Q: Which surface of the target does this minibinder cover?

A: The target is a STAS/SEC14 domain-containing protein from Hymenobacter. The binder pairs with a strand near its N-terminus and covers the adjoining loop and a neighboring helix. All structures and binding effects here come from computation rather than measurement.

Q: The target sequence is: MPDSALPNYLHLSYRPDLAVVFLRWTRPATSAEHREGYRTGLALARREQAGRWLIDLRSRGLADPTDLQWLLQEFRAELKTALPGIPRRLAYLTTPYHADILRPRLAEYDHDPTNSTQLRVFTEEQMAQQWLQHG

The starting binder, our first parent, is: MPLSLPERYEKNDRLRRKLEENGLDLDIREENGETTITISRDPARADDVDVDEIFEFLQDFFS

Folding the sequences together gives this model.
Amino acid sequence: MPDSALPNYLHLSYRPDLAVVFLRWTRPATSAEHREGYRTGLALARREQAGRWLIDLRSRGLADPTDLQWLLQEFRAELKTALPGIPRRLAYLTTPYHADILRPRLAEYDHDPTNSTQLRVFTEEQMAQQWLQHG
Amino acid sequence: MPLSLPERYEKNDRLRRKLEENGLDLDIREENGETTITISRDPARADDVDVDEIFEFLQDFFS
Repeated sequence: MPDSALPNYLHLSYRPDLAVVFLRWTRPATSAEHREGYRTGLALARREQAGRWLIDLRSRGLADPTDLQWLLQEFRAELKTALPGIPRRLAYLTTPYHADILRPRLAEYDHDPTNSTQLRVFTEEQMAQQWLQHG
Repeated sequence: MPLSLPERYEKNDRLRRKLEENGLDLDIREENGETTITISRDPARADDVDVDEIFEFLQDFFS
């Protein structure tokens, strides 16, 4: 058993049978960890040309408004550039309480005609996966 | 014989040292076709990070 010197904050995975990148946050993250985790996921998704993302927030909670703004503006633009010609779907998996908070925040960014990345909030993982596969 | 992603990571001393200098660790595994990366960070070092430089190293590694 290896000695763990550092606490983990993200389990990132790619399942080729589903063509989905999973970002499973394991604890609350700092702003630097937030950017770091999403950008590491982007590097993996670029390698795999994966446009389907499941983002599990249940153990992390919601990001600070400034970090959410960075995600929905700068990261979303980076994701579009990394995946040319590939439909992009981000499924957020969270609790019912946080879903009621997150949905209106995401809706504020649905009006950008230059970025067609779809974002949707779910409280059940199987429903998120159904949407990622079938739209 | 092509190296798996975990084997490539173990042999990339520059990347691993750069991550360690920034208090960051990656545990990369592949099982049954699934790639899993566990990302760990020293919480005391979370604000002392050149995130853009780290990202460029990671993009190169994954490309």

Each round mutates the parent, the best binder so far. What does alanine in place of Ile39 do?

A: Predicted binding is essentially unchanged, and the parent stays. On the binder's second strand, alanine keeps the backbone hydrogen bonds to target Tyr9 and Leu10 but gives up packing against Leu10 and Thr40. Here that loss appears tolerable.

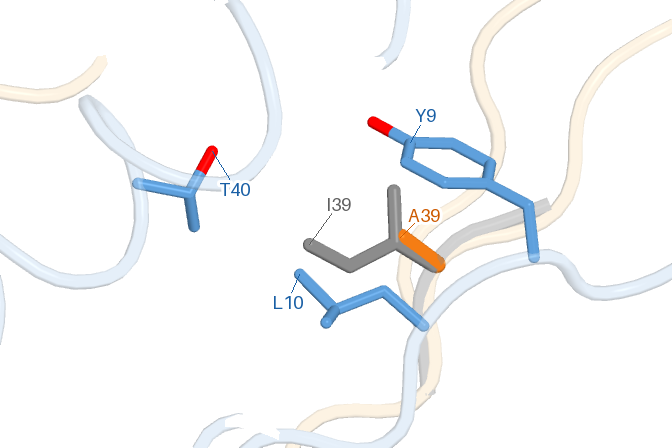
Alanine (orange) in place of binder Ile39 (gray), with target Tyr9, Leu10 and Thr40 in blue. Only one of the repeated predictions is pictured each time, with dashes for its possible hydrogen bonds; only those that persist from model to model count as bonds in the text.

Q: And glycine in place of Ser40, next along the strand?

A: It ranks worse. Serine rests against target Leu6 and Asn8, which glycine only grazes. Lost packing and a more flexible backbone may both contribute.

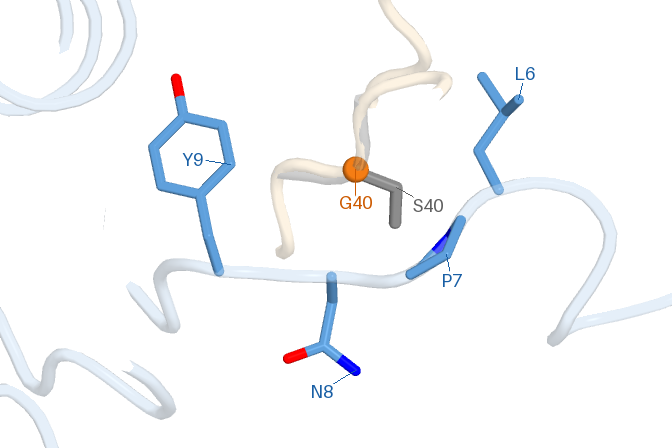
Glycine in place of binder Ser40, with target Leu6 through Tyr9.

Q: What about phenylalanine in place of Pro43?

A: Predicted binding is reduced. The proline, in the loop after that strand, lies against target Pro7, whereas phenylalanine finds no lasting partner. The compact, rigid ring probably fits this spot better.

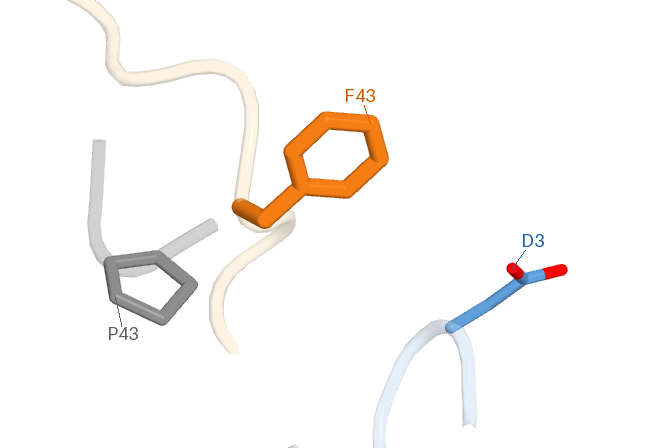
Phenylalanine in place of binder Pro43, with the parent overlaid on the new pose and target Asp3 shown.

Q: How about threonine in place of Leu5, with tyrosine in place of Leu24?

A: The pair ranks far worse. In the binder's first helix, position 5 loses a faint contact with target Arg47. On its first strand, tyrosine lies against target Glu36 as leucine did. Contacts shift elsewhere too, and neither mutation can be blamed alone.

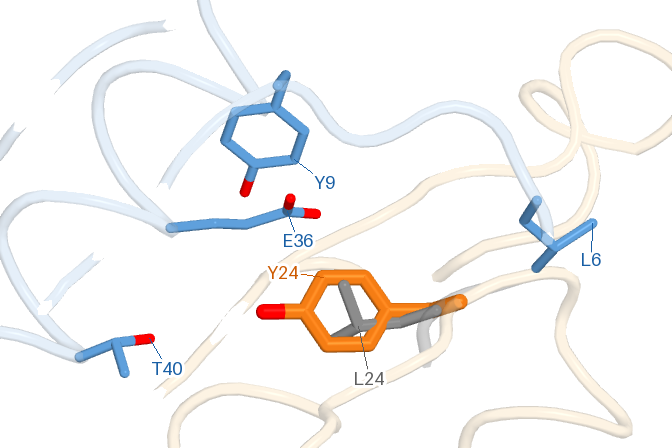
Tyrosine in place of binder Leu24, with target Leu6, Tyr9, Glu36 and Thr40.

Q: What happens with glutamine in place of Phe62?

A: The modelled interface deteriorates. From the binder's third helix, phenylalanine covers target Ala43, Leu44 and Arg47, and its backbone hydrogen-bonds to that arginine. Glutamine holds none of these contacts, suggesting that the patch prefers a hydrophobic partner.

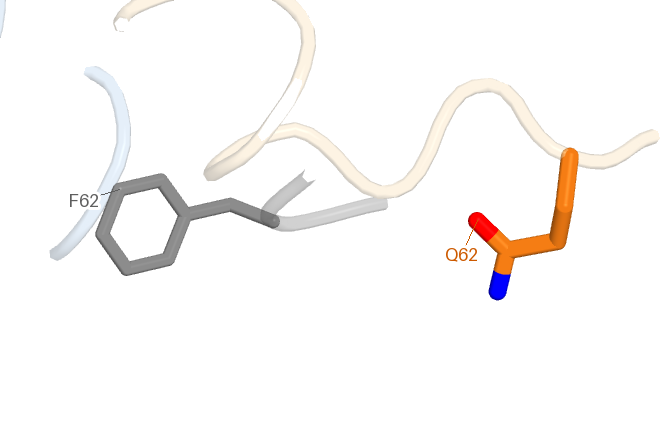
Glutamine in place of binder Phe62, with the parent overlaid on the new pose.

Q: And proline in place of Arg41?

A: Predicted binding is greatly reduced. This second-strand arginine makes a backbone hydrogen bond with target Pro7, contacts Tyr9 and Glu33, and forms a salt bridge with Glu36. Proline merely rests on target Leu6 and Tyr9. It lacks both the charge and the backbone NH, which plausibly explains the loss.

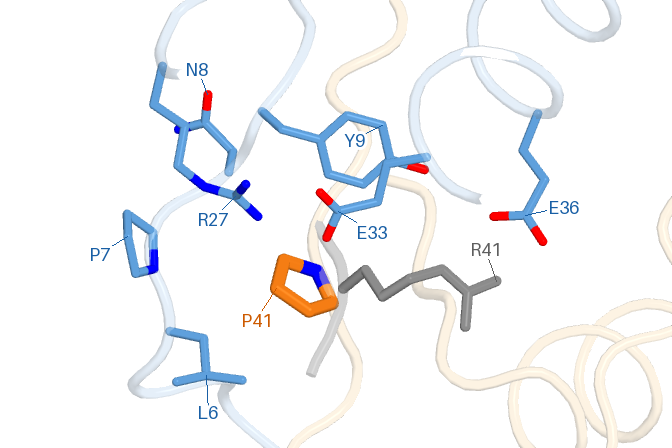
Proline in place of binder Arg41, with target residues including Pro7, Tyr9, Glu33 and Glu36.

Q: What does glutamate in place of Asp25 do?

A: The ranking is about the same, so the parent stays. The longer first-strand side chain keeps its charge and makes fuller contact with target Leu6, without evident benefit.

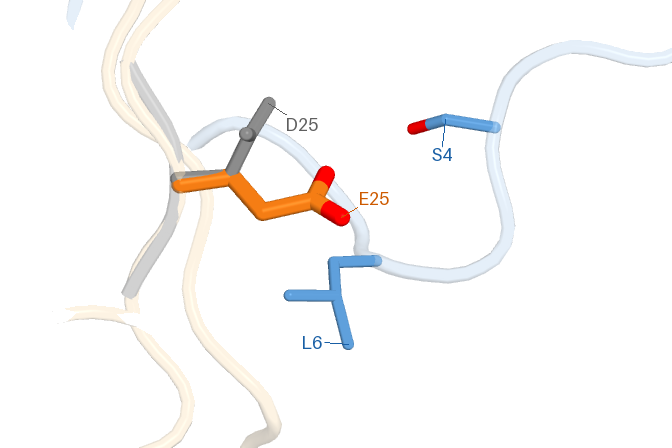
Glutamate in place of binder Asp25, with target Ser4 and Leu6.

Q: What about arginine in place of Leu24?

A: Predicted binding is improved, and this becomes the parent. Leucine simply lay against target Glu36, while arginine forms a salt bridge with it. Binder Arg41 switches its own bridge from target Glu36 to Glu33, though it also nears the positive target Arg27, and binder Asp47 gains a hydrogen bond to target Thr30. Giving each glutamate its own arginine is the likely advantage.

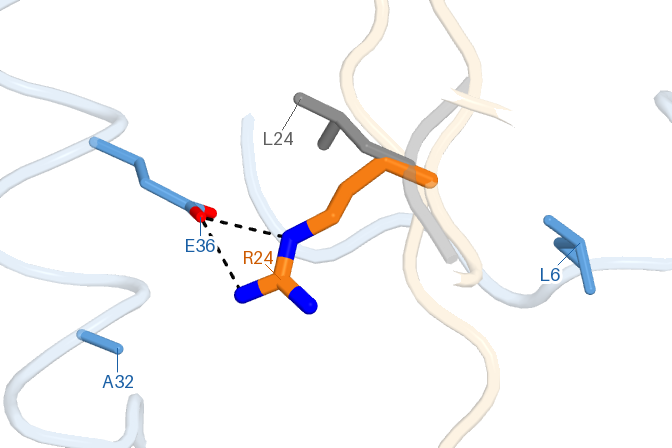
Arginine in place of binder Leu24, with target Leu6, Ala32 and Glu36.

Q: And tyrosine in place of Glu30?

A: That is computed to be strongly unfavorable. The first-strand glutamate has no stable target contact, and tyrosine only brushes target Arg47. Binder Phe62 gains contact with target Arg47 and loses Thr40, but the contacts do not clearly explain so large a drop.

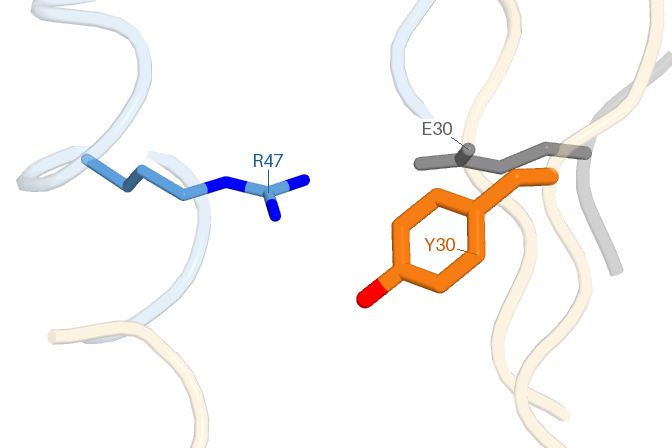
Tyrosine in place of binder Glu30, with target Arg47.

Q: How about threonine in place of Val51, with leucine in place of Ile54?

A: The modelled interface improves, and both mutations join Arg24 in the parent. Both sit in the third helix. Threonine keeps valine's contacts with target Ala32 and Arg35, while leucine settles against target Glu36, which isoleucine hardly reached. That closer fit may help, but this round does not separate the two.

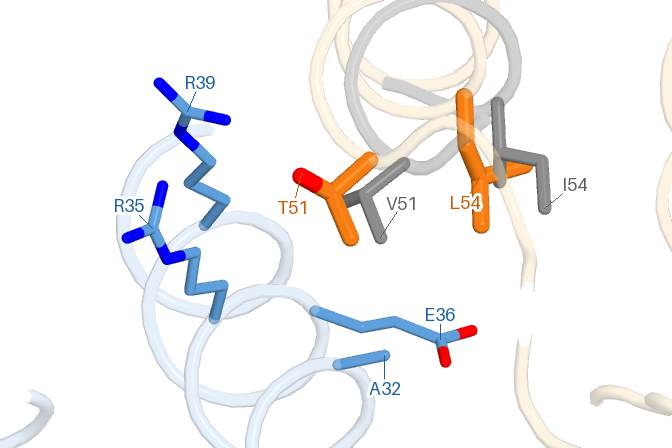
Threonine and leucine in place of binder Val51 and Ile54, with target Ala32, Arg35, Glu36 and Arg39.

Q: What follows from serine in place of Met1, with tyrosine in place of Phe55?

A: Predicted binding is about unchanged, and neither is kept. The binder's first residue has no lasting target contact either way. In the third helix, tyrosine retains the ring's contact with target Arg39 but loses Leu42.

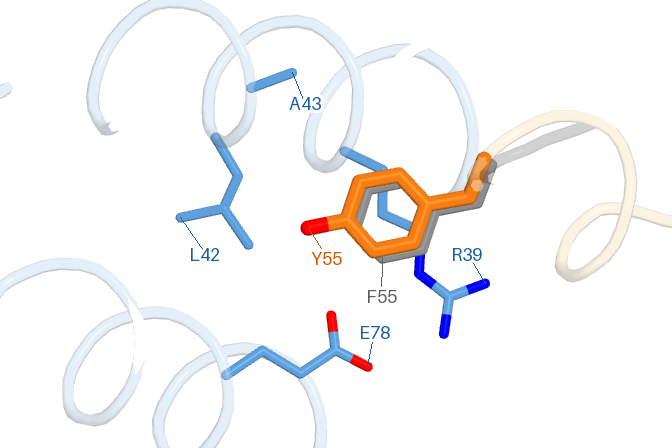
Tyrosine in place of binder Phe55, with target Arg39, Leu42, Ala43 and Glu78.

Q: What does alanine in place of Ile39 do in the current parent?

A: This time it ranks far worse. Again the backbone pairing survives while packing against target Leu10 and Thr40 goes, and now binder Thr51 also leaves target Ala32. The cost of trimming this side chain seems to depend on the rest of the binder, so an earlier neutral result need not carry over.

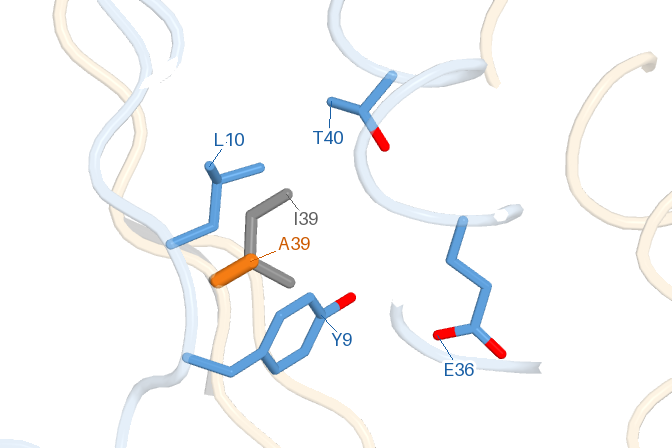
Alanine in place of binder Ile39, with target Tyr9, Leu10, Glu36 and Thr40.

Q: And glycine in place of Asn32, with isoleucine in place of Thr38?

A: Together they are predicted to impair binding severely. The loop glycine skims target Pro16, where asparagine had no regular contact. On the second strand, isoleucine still meets target Asn8 and His11 but cannot make threonine's hydrogen bond to His11. Either mutation could be responsible.

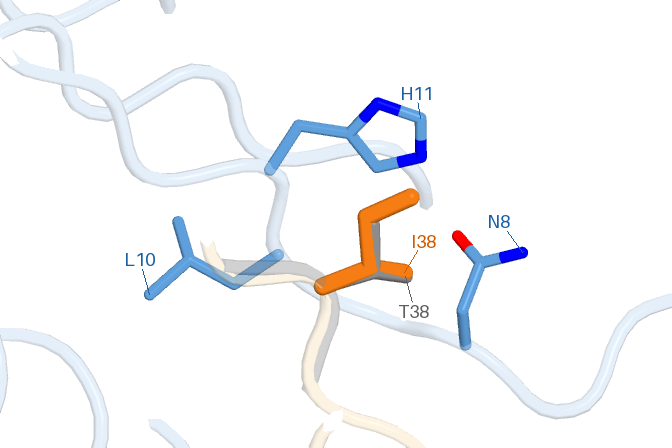
Isoleucine in place of binder Thr38, with target Asn8, Leu10 and His11.

Q: What about glycine in place of Ser40, combined with tyrosine in place of Phe55?

A: The modelled interface deteriorates sharply. Glycine loses serine's packing and its hydrogen bond to the backbone of target Leu6. Tyrosine keeps target Arg39 and Leu42 and adds Ala43. Earlier rounds cast suspicion on glycine, though it is not isolated in this parent.

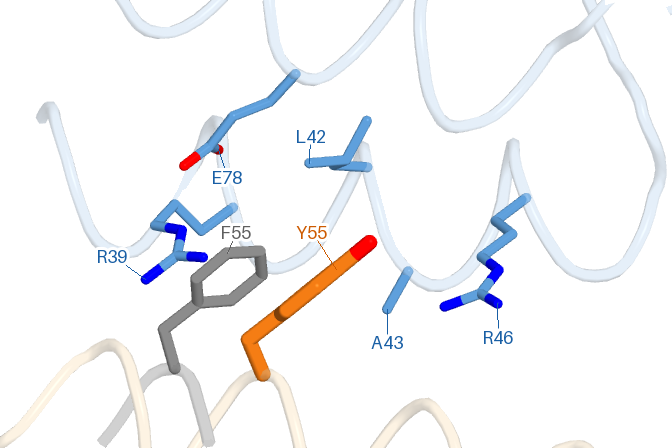
Tyrosine in place of binder Phe55, with target residues including Arg39, Leu42 and Ala43.

Q: How about methionine in place of Val49, with lysine in place of Glu53?

A: The pair is computed to be highly unfavorable. Binder loop position 49 trades a marginal contact with target Ala32 for one with Glu36, and third-helix position 53 engages the target with neither charge. The contacts leave this result unexplained.

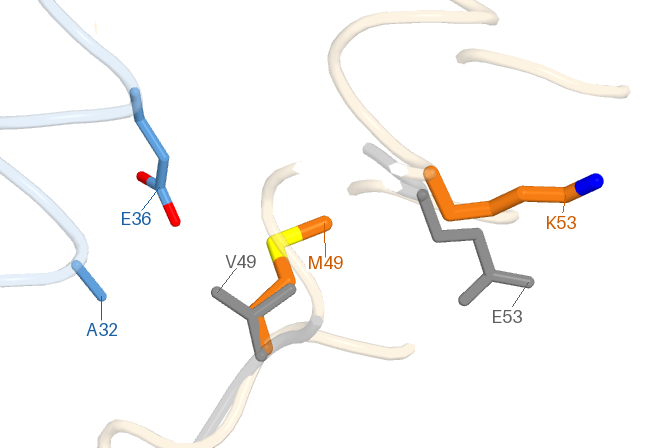
Methionine and lysine in place of binder Val49 and Glu53, with target Ala32 and Glu36.

Q: And alanine in place of Leu54?

A: Predicted binding is much reduced. Alanine no longer reaches target Glu36, which supports the idea that leucine's bulk fills useful space between the binder and target helices.

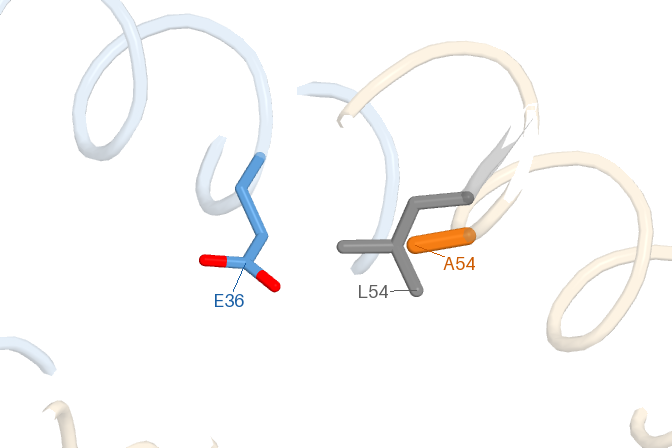
Alanine in place of binder Leu54, with target Glu36.

Q: What happens with tyrosine in place of Arg8, plus tryptophan in place of Gly33?

A: The design ranks far worse. In the parent, first-helix Arg8 sits near the similarly charged target Arg47, and loop Gly33 lightly touches target Tyr14 and Pro16. The mutant cannot be placed reliably on the target, so its contacts offer no explanation.

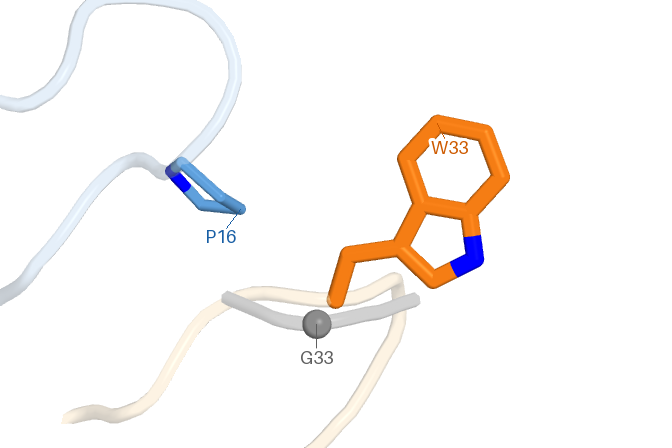
Tryptophan in place of binder Gly33, with target Pro16.

Q: What about isoleucine in place of Thr38 by itself?

A: It is predicted to impair binding greatly, even without the loop mutation. Packing against target Asn8 and His11 persists, but the hydrogen bond to His11 disappears, and binder Arg24 loses packing against target Glu36. Since threonine and isoleucine are both beta-branched and suit strands, the hydroxyl is probably what matters.

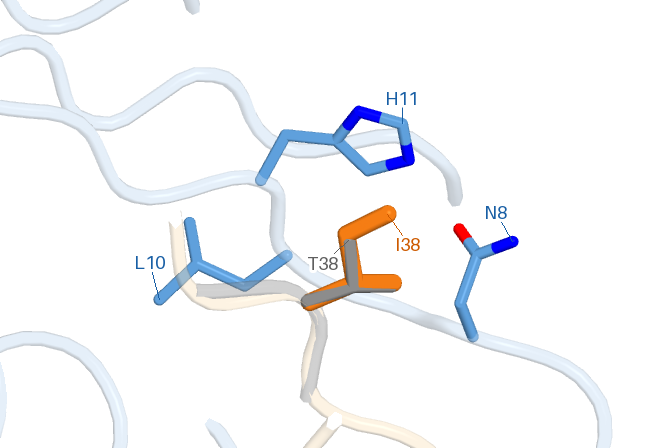
Isoleucine in place of binder Thr38, beside target Asn8, Leu10 and His11.

Q: And glutamate in place of Thr36, with asparagine in place of Leu54?

A: The modelled interface deteriorates markedly. Second-strand position 36 moves its contact from target Ser13 to His11, and asparagine scarcely reaches target Glu36. That echoes the alanine result at binder position 54, although either mutation may contribute.

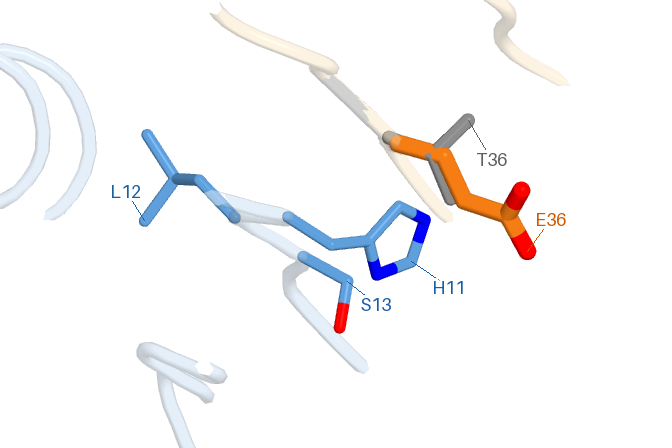
Glutamate in place of binder Thr36, with target His11, Leu12 and Ser13.

Q: Which design is best overall?

A: The one with arginine in place of Leu24, threonine in place of Val51 and leucine in place of Ile54. It ranks far better than the start, and its interface is predicted with confidence.

Its sequence is: MPLSLPERYEKNDRLRRKLEENGRDLDIREENGETTITISRDPARADDVDTDELFEFLQDFFS

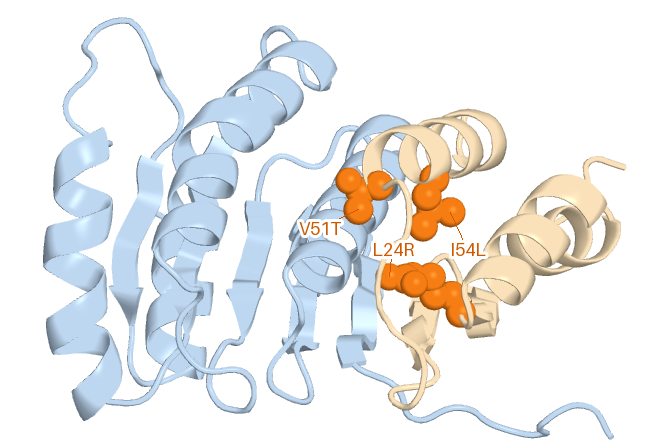
The final complex, with the target pale blue, the binder pale orange and side chains that differ from the start as orange spheres.

Q: So what does this target want from a binder?

A: The predictions favor a strand that pairs through the backbone, with binder Thr35, Ile37, Ile39 and Arg41 meeting the target from Tyr14 back to Pro7. Along and just beyond it, they favor small hydroxyl side chains at binder positions 38 and 40, hydrophobic bulk at 39 in the improved design, and proline at 43.

Against the target helix, they favor binder arginines at 24 and 41 for target Glu36 and Glu33, and leucine at 54, accompanied by threonine at 51. An aromatic ring at binder position 55 lies against target Arg39, and binder Phe62 covers the patch around target Ala43 and Leu44.

They disfavor glycine at binder position 40, proline at 41, loss of the hydroxyl at 38, a small side chain at 54 and polar glutamine at 62. Positions with little target contact also call for care, as tyrosine at binder position 30 is predicted to be very costly.